# Nanobody mutations against an MmcQ/YjbR family protein

The starting design is a 124-residue nanobody set against an MmcQ/YjbR family DNA-binding protein from a Saprospirales bacterium. Structures and outcomes here are all computed, and none is confirmed by experiment.

Target: MDIVSFRDYVIEKKGVTEDLPFDESILAFRIGNKIFALTNLDAAEFSINLKGNPQDNITNREKYPEAVFPGYHMNKQHWNTVFPNKNLPAELFFQMVDQSFNLVYQSLPKKVRESLQK

Starting nanobody, numbered sequentially: QVQLVESGGGLVQAGDSLTLSCAASGRTRDTLYYGWFRQHPGKEREFVASIIRFLDRAYYADSVKGRFTISRDDVKNMVYLQMNSLKPEDTAVYYCAATTRTGRRTPVSAYDYWGQGTQVTVSS

Predicted structure:
Amino acid sequence: MDIVSFRDYVIEKKGVTEDLPFDESILAFRIGNKIFALTNLDAAEFSINLKGNPQDNITNREKYPEAVFPGYHMNKQHWNTVFPNKNLPAELFFQMVDQSFNLVYQSLPKKVRESLQK
Amino acid sequence: QVQLVESGGGLVQAGDSLTLSCAASGRTRDTLYYGWFRQHPGKEREFVASIIRFLDRAYYADSVKGRFTISRDDVKNMVYLQMNSLKPEDTAVYYCAATTRTGRRTPVSAYDYWGQGTQVTVSS
């Protein structure tokens, strides 16, 4: 898994946009203008910050302590820093990506969600 | 598995403009950054500019900011370096480069694929 492969997976989701919000190497992926994934393009090892249910985050950090960490520079209850190349099952990684997208999507105002479906 | 071929070098006078081109082929969709580097006689290659393949975000060495512009054309798989207000100090062999990896975008070691180079000579 690398940034180009990750991007190819998420950019096809309806309403996903990408930008550099800090005029640095932090690449953000958004749905309805809210961030659901972040990565540092300057980092030597690929990692991705993803939102998750707090209980799932605790479980995943305990089971995969080399791959799943409390979110760097983010709310540590709701966000993980994920290293998908550190003995993390690929199916679980994509489930974590989809969870982050869905959590952020469902947090959008109903009017915004409806506009993204058009 | 990206191949890169530079063109557009030549002899120009100080103050002139020149556009370098780089044709990319092979697995170009795997590319994260395209870059331009240059090598002065007897020196190591130095960073000039880079661009993210899928975003209009470019980065420049301080020595070329405001004078050089990197750009790309996804349909043609081309990378360009527009060089304006050229100085004798810009005389070098210019190389197109590509990488698929995250990491610092300025070191030569960050780039896995290289073109053959094209000579730019700026006379005073």

In CDR1, binder Leu32 rests on the target's helical Ile3. In CDR2, Phe54 lies against target Arg7, Glu18 and Leu27, Leu55 meets Glu18, and Arg57 leans on Leu20, while Arg53 sits near the like-charged Arg7. CDR3 follows a target loop: Thr102 touches Ile3 and Leu41 and hydrogen-bonds to the Ala43 backbone, Gly103 pairs backbone to backbone with Leu41 and Ala43, and Arg105 forms a salt bridge with Asp42.

## L32T and R57G

Under L32T and R57G, interaction with the target is predicted to be disfavoured. Thr32 only grazes target Ile3 and Val4, and Gly57 has no side chain to cover Leu20. Binder Ile52 picks up Leu20 and Leu41, but this apparently does not repay the lost packing. The starting design remains the current lead.

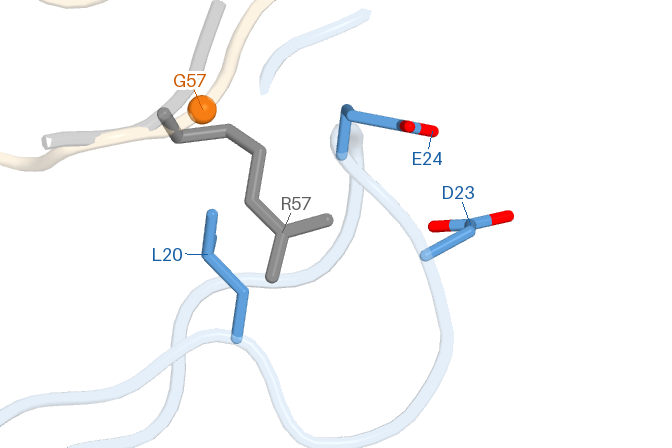
R57G beside target Leu20, Asp23 and Glu24, with the old side chain gray, the new residue orange and the target blue. In every panel, a dashed line is a polar contact in that particular model; the description keeps to bonds found in a majority of the models.

## L32Y and L55D

Carrying L32Y and L55D, the binder is expected to attach far less firmly. The mutant cannot be placed with confidence. Tyrosine may crowd target Ile3, and aspartate may be repelled by target Glu18, where Leu55 packs. Both are dropped.

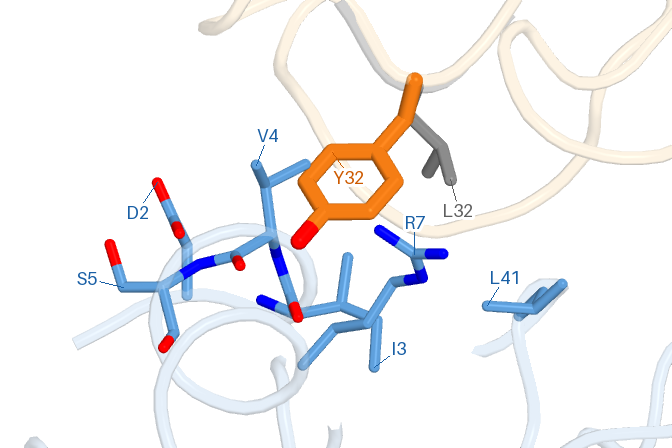
L32Y laid onto the earlier pose, near target Ile3, Val4 and Leu41.

## D30S and R57K

For D30S with R57K, the computed call is better. Lys57 stays on target Leu20 and adds a salt bridge and a backbone hydrogen bond with Asp23. Binder Leu32 now also reaches Leu41, and Leu55 reaches Leu20. Position 30 only brushes target Val4 either way, so the lysine is the likelier contributor. This mutant becomes the current lead.

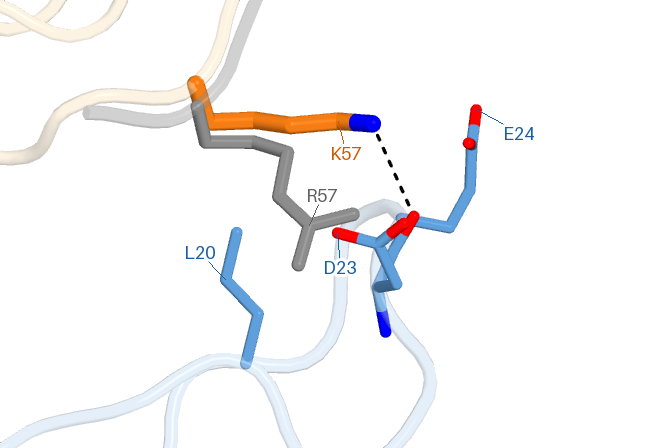
R57K with target Leu20, Asp23 and Glu24.

## Y33R and A110R

Introducing Y33R and A110R increases predicted affinity. Tyr33 hardly reaches the target loop, whereas Arg33 packs against Leu41, hydrogen-bonds to its backbone and pairs with Asp42. Arginine's long stem and charged tip suit a hydrophobic residue beside an acid. Arg110 just reaches target Ala44, binder Ile52 settles on Leu41, and Arg104 gains a backbone bond to Asp42. Both mutations join the current lead.

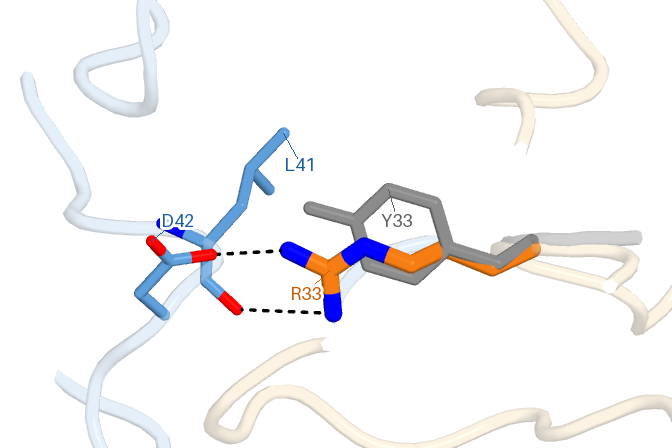
Y33R with target Leu41 and Asp42.

## R53Y, G103A and R104M

Against the current lead, R53Y with G103A and R104M likely loses on binding by a wide margin. No reliable pose emerges. Binder Gly103 and Arg104 hold the target loop through backbone bonds, and a side chain at 103 may obstruct that close approach, though the mutations are not tested separately.

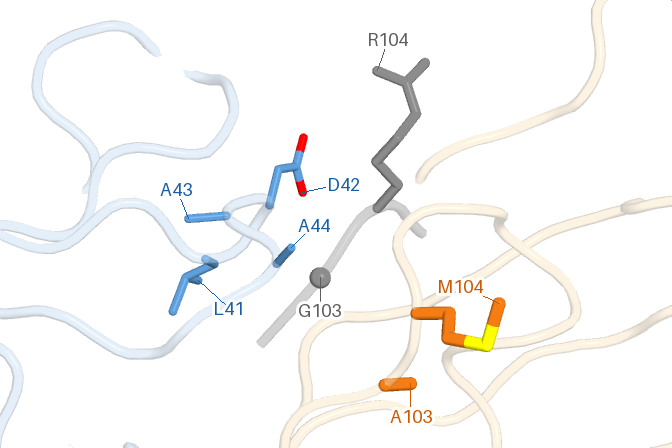
G103A and R104M laid onto the earlier pose, along target Leu41 to Ala44.

## R53W and K57R

The binding outlook for R53W with K57R is likely strongly negative. Trp53 finds no lasting contact, and Arg57 only skims target Glu18 to Leu20. The binder shifts: its Arg29 engages target Asp2, Val4 and Ser5, while Leu32 leaves Ile3 and Arg33 leaves Leu41. Since the starting design accommodates Arg57, the bulky tryptophan is the stronger suspect.

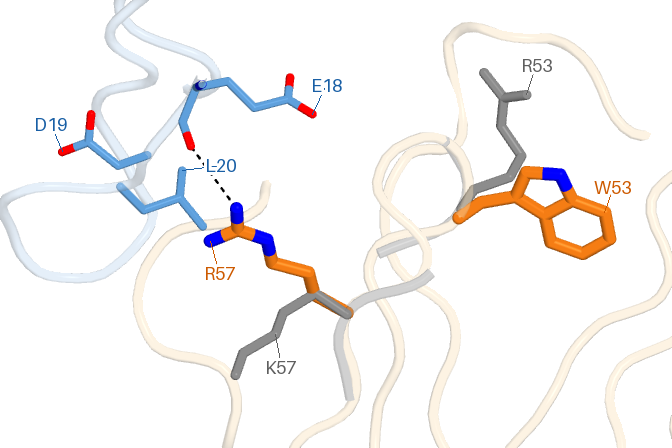
K57R and R53W near target Glu18, Asp19 and Leu20, with the old binder laid onto the new pose.

## S30N, G103S and R104L

With S30N, G103S and R104L, interaction is predicted to be heavily disfavoured. Again there is no trustworthy pose. Binder position 30 is peripheral, so disturbed backbone pairing at 103 and 104 is the more plausible cause.

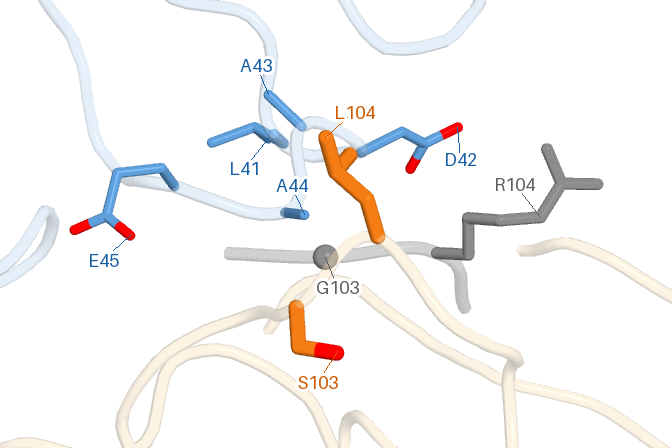
G103S and R104L laid onto the earlier pose, along target Leu41 to Glu45.

## I52V and F54L

A binder carrying I52V and F54L is modelled to hold much less firmly. Val52 sits on target Leu20 instead of Leu41. Leu54 gives up the ring's packing against Arg7, Glu18 and Leu27, and the pose slides, pulling binder Leu32 and Arg33 off their partners. The smaller side chains seem unable to fill this surface.

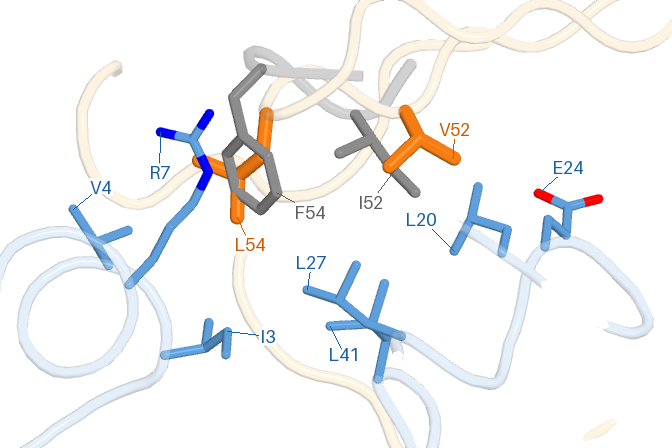
F54L and I52V with target Arg7, Leu20, Leu27 and Leu41.

## T102L and R105P

T102L with R105P draws a computed call of far worse. Leu102 reaches target Phe46 but cannot make threonine's hydrogen bond. Pro105 forfeits the arginine's salt bridges to target Glu24 and Asp42, and binder Arg33 and Ile52 come off Leu41. Removing a positive charge from between these acids is probably costly.

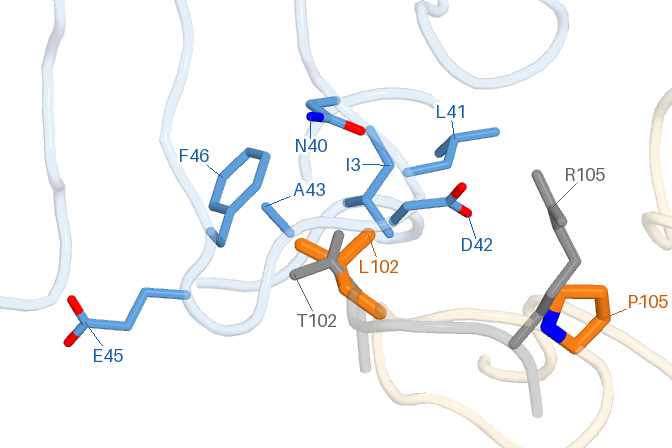
T102L and R105P with target Ile3, Leu41, Asp42 and Phe46.

## F54E and T102L

Introducing F54E and T102L sharply lowers predicted affinity. The model finds no convincing placement. Glutamate replaces a well-packed ring with a negative charge near target Glu18 and Leu27, a likely mismatch despite the nearby Arg7. The leucine's share is unknown.

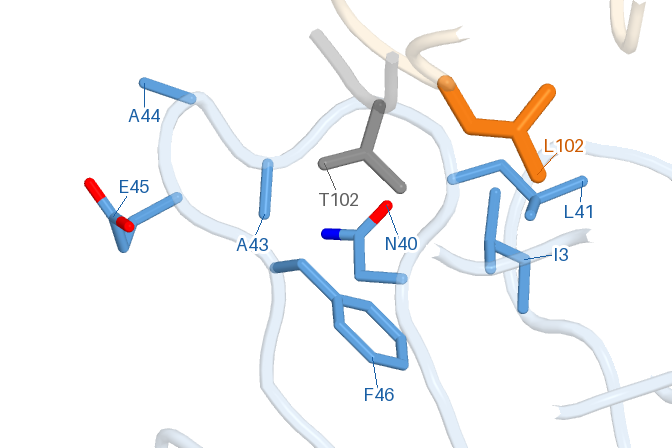
T102L laid onto the earlier pose, near target Ile3, Leu41 and Phe46.

## K57R and T102P

K57R with T102P likely loses heavily to the current lead on binding. Arg57 keeps target Leu20 but not the Asp23 salt bridge. Pro102 touches Leu41 and Phe46 while losing Ile3 and the Ala43 hydrogen bond. Its rigid ring may also strain CDR3 just ahead of Gly103.

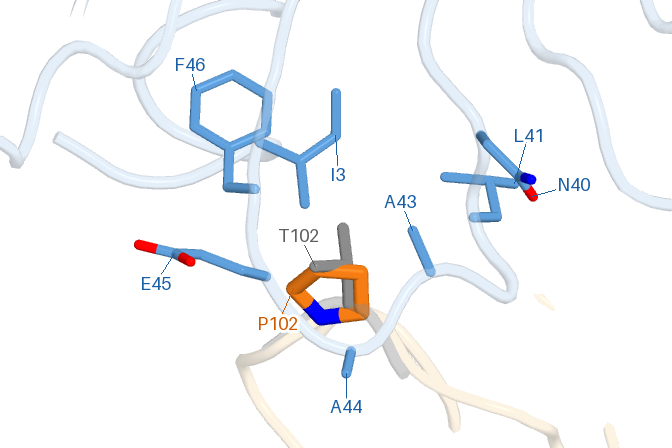
T102P with target Ile3, Leu41, Ala43 and Phe46.

## K57R and R105H

For K57R and R105H, the binding outlook is likely negative. Arg57 again lacks the link to target Asp23. His105, shorter and mostly uncharged, barely meets Asp42 and bridges neither acid. As with Pro105, binder Arg33 and Ile52 lose Leu41, suggesting that Arg105 steadies this wider patch.

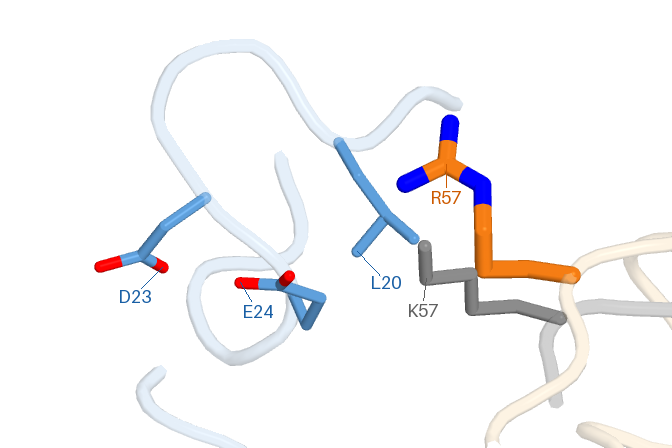
K57R with target Leu20, Asp23 and Glu24.

## S30D, R33F and T102L

Under S30D, R33F and T102L, interaction is expected to be strongly disfavoured. Phe33 scarcely touches target Leu41 and can offer neither arginine's hydrogen bond nor its salt bridge. Leu102 again reaches Phe46, and Asp30 stays marginal. Binder Lys57 also loses Asp23, and Tyr59 loses its hold on Glu24.

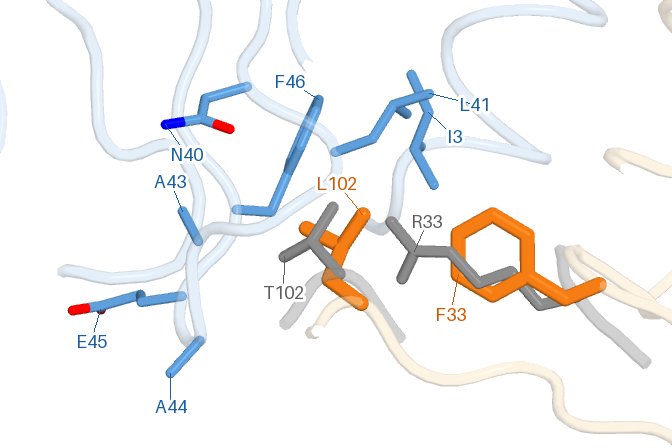
T102L and R33F with target Ile3, Leu41 and Phe46.

## L32Y, R33E and F54R

Carrying L32Y, R33E and F54R, the binder is predicted to attach far less firmly. It adopts a different pose, with Tyr32 on target Glu18, Leu20 and Leu27, and Arg54 at Glu24, Leu41 and Asp42. Glu33 makes no stable contact, consistent with repulsion from Asp42. The new contacts apparently cannot replace the old arrangement.

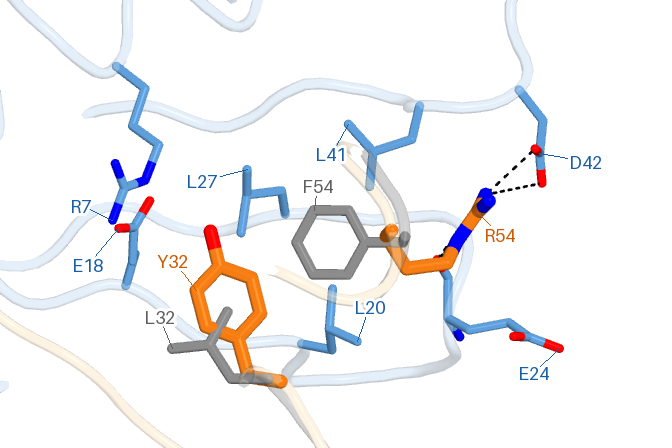
F54R and L32Y near target Glu18, Leu27, Leu41 and Asp42, with the old binder laid onto the new pose.

## K57R, T102V and P107S

For K57R, T102V and P107S together, the computed call is better. Val102 keeps threonine's branched shape and trades the Ala43 hydrogen bond for broader packing on target Ile3, Leu41, Glu45 and Phe46. Arg57 rests on Leu20 without the Asp23 bridge, and position 107 stays out of contact. Valine is the plausible contributor, although it is not isolated. All three mutations are kept.

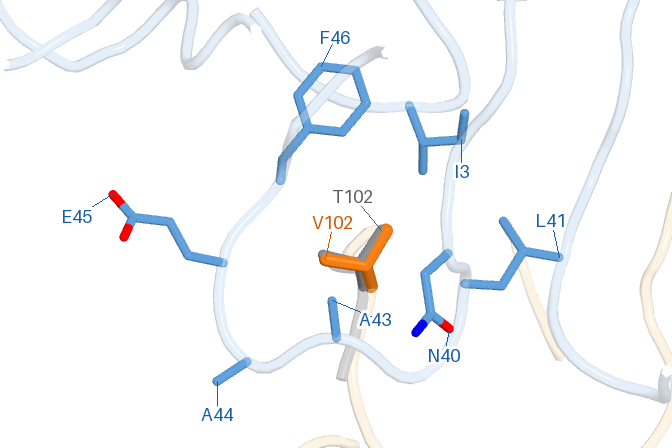
T102V with target Ile3, Leu41, Glu45 and Phe46.

## What this target wants from a binder

The best design overall is this last mutant, with a confidently modelled interface and far better predicted binding than the start. It carries D30S, Y33R, T102V, P107S and A110R, with position 57 back to arginine.

Final nanobody: QVQLVESGGGLVQAGDSLTLSCAASGRTRSTLRYGWFRQHPGKEREFVASIIRFLDRAYYADSVKGRFTISRDDVKNMVYLQMNSLKPEDTAVYYCAATTRVGRRTSVSRYDYWGQGTQVTVSS

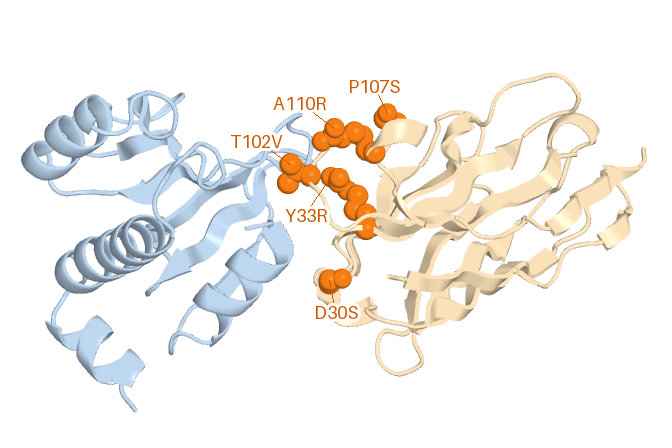
The final complex, with the target pale blue, the binder pale orange and side chains that differ from the start as orange spheres.

The predictions favor hydrophobic cover for target Ile3 and Leu41, supplied by binder Leu32, Ile52 and a compact Val102. They favor the ring of Phe54 against Arg7, Glu18 and Leu27, with Leu55 and either lysine or arginine at 57 over Leu20. Target Asp42 and Glu24 call for positive charge, from binder Arg33 and Arg105, while Gly103 and Arg104 pair with the target loop's backbone.

Mutants fare poorly with acids at binder positions 33, 54 or 55, aromatics at 32 or 53, leucine or proline at 102, or replacements at 103 to 105. Each of these comes with other mutations, so the individual cautions remain inferences.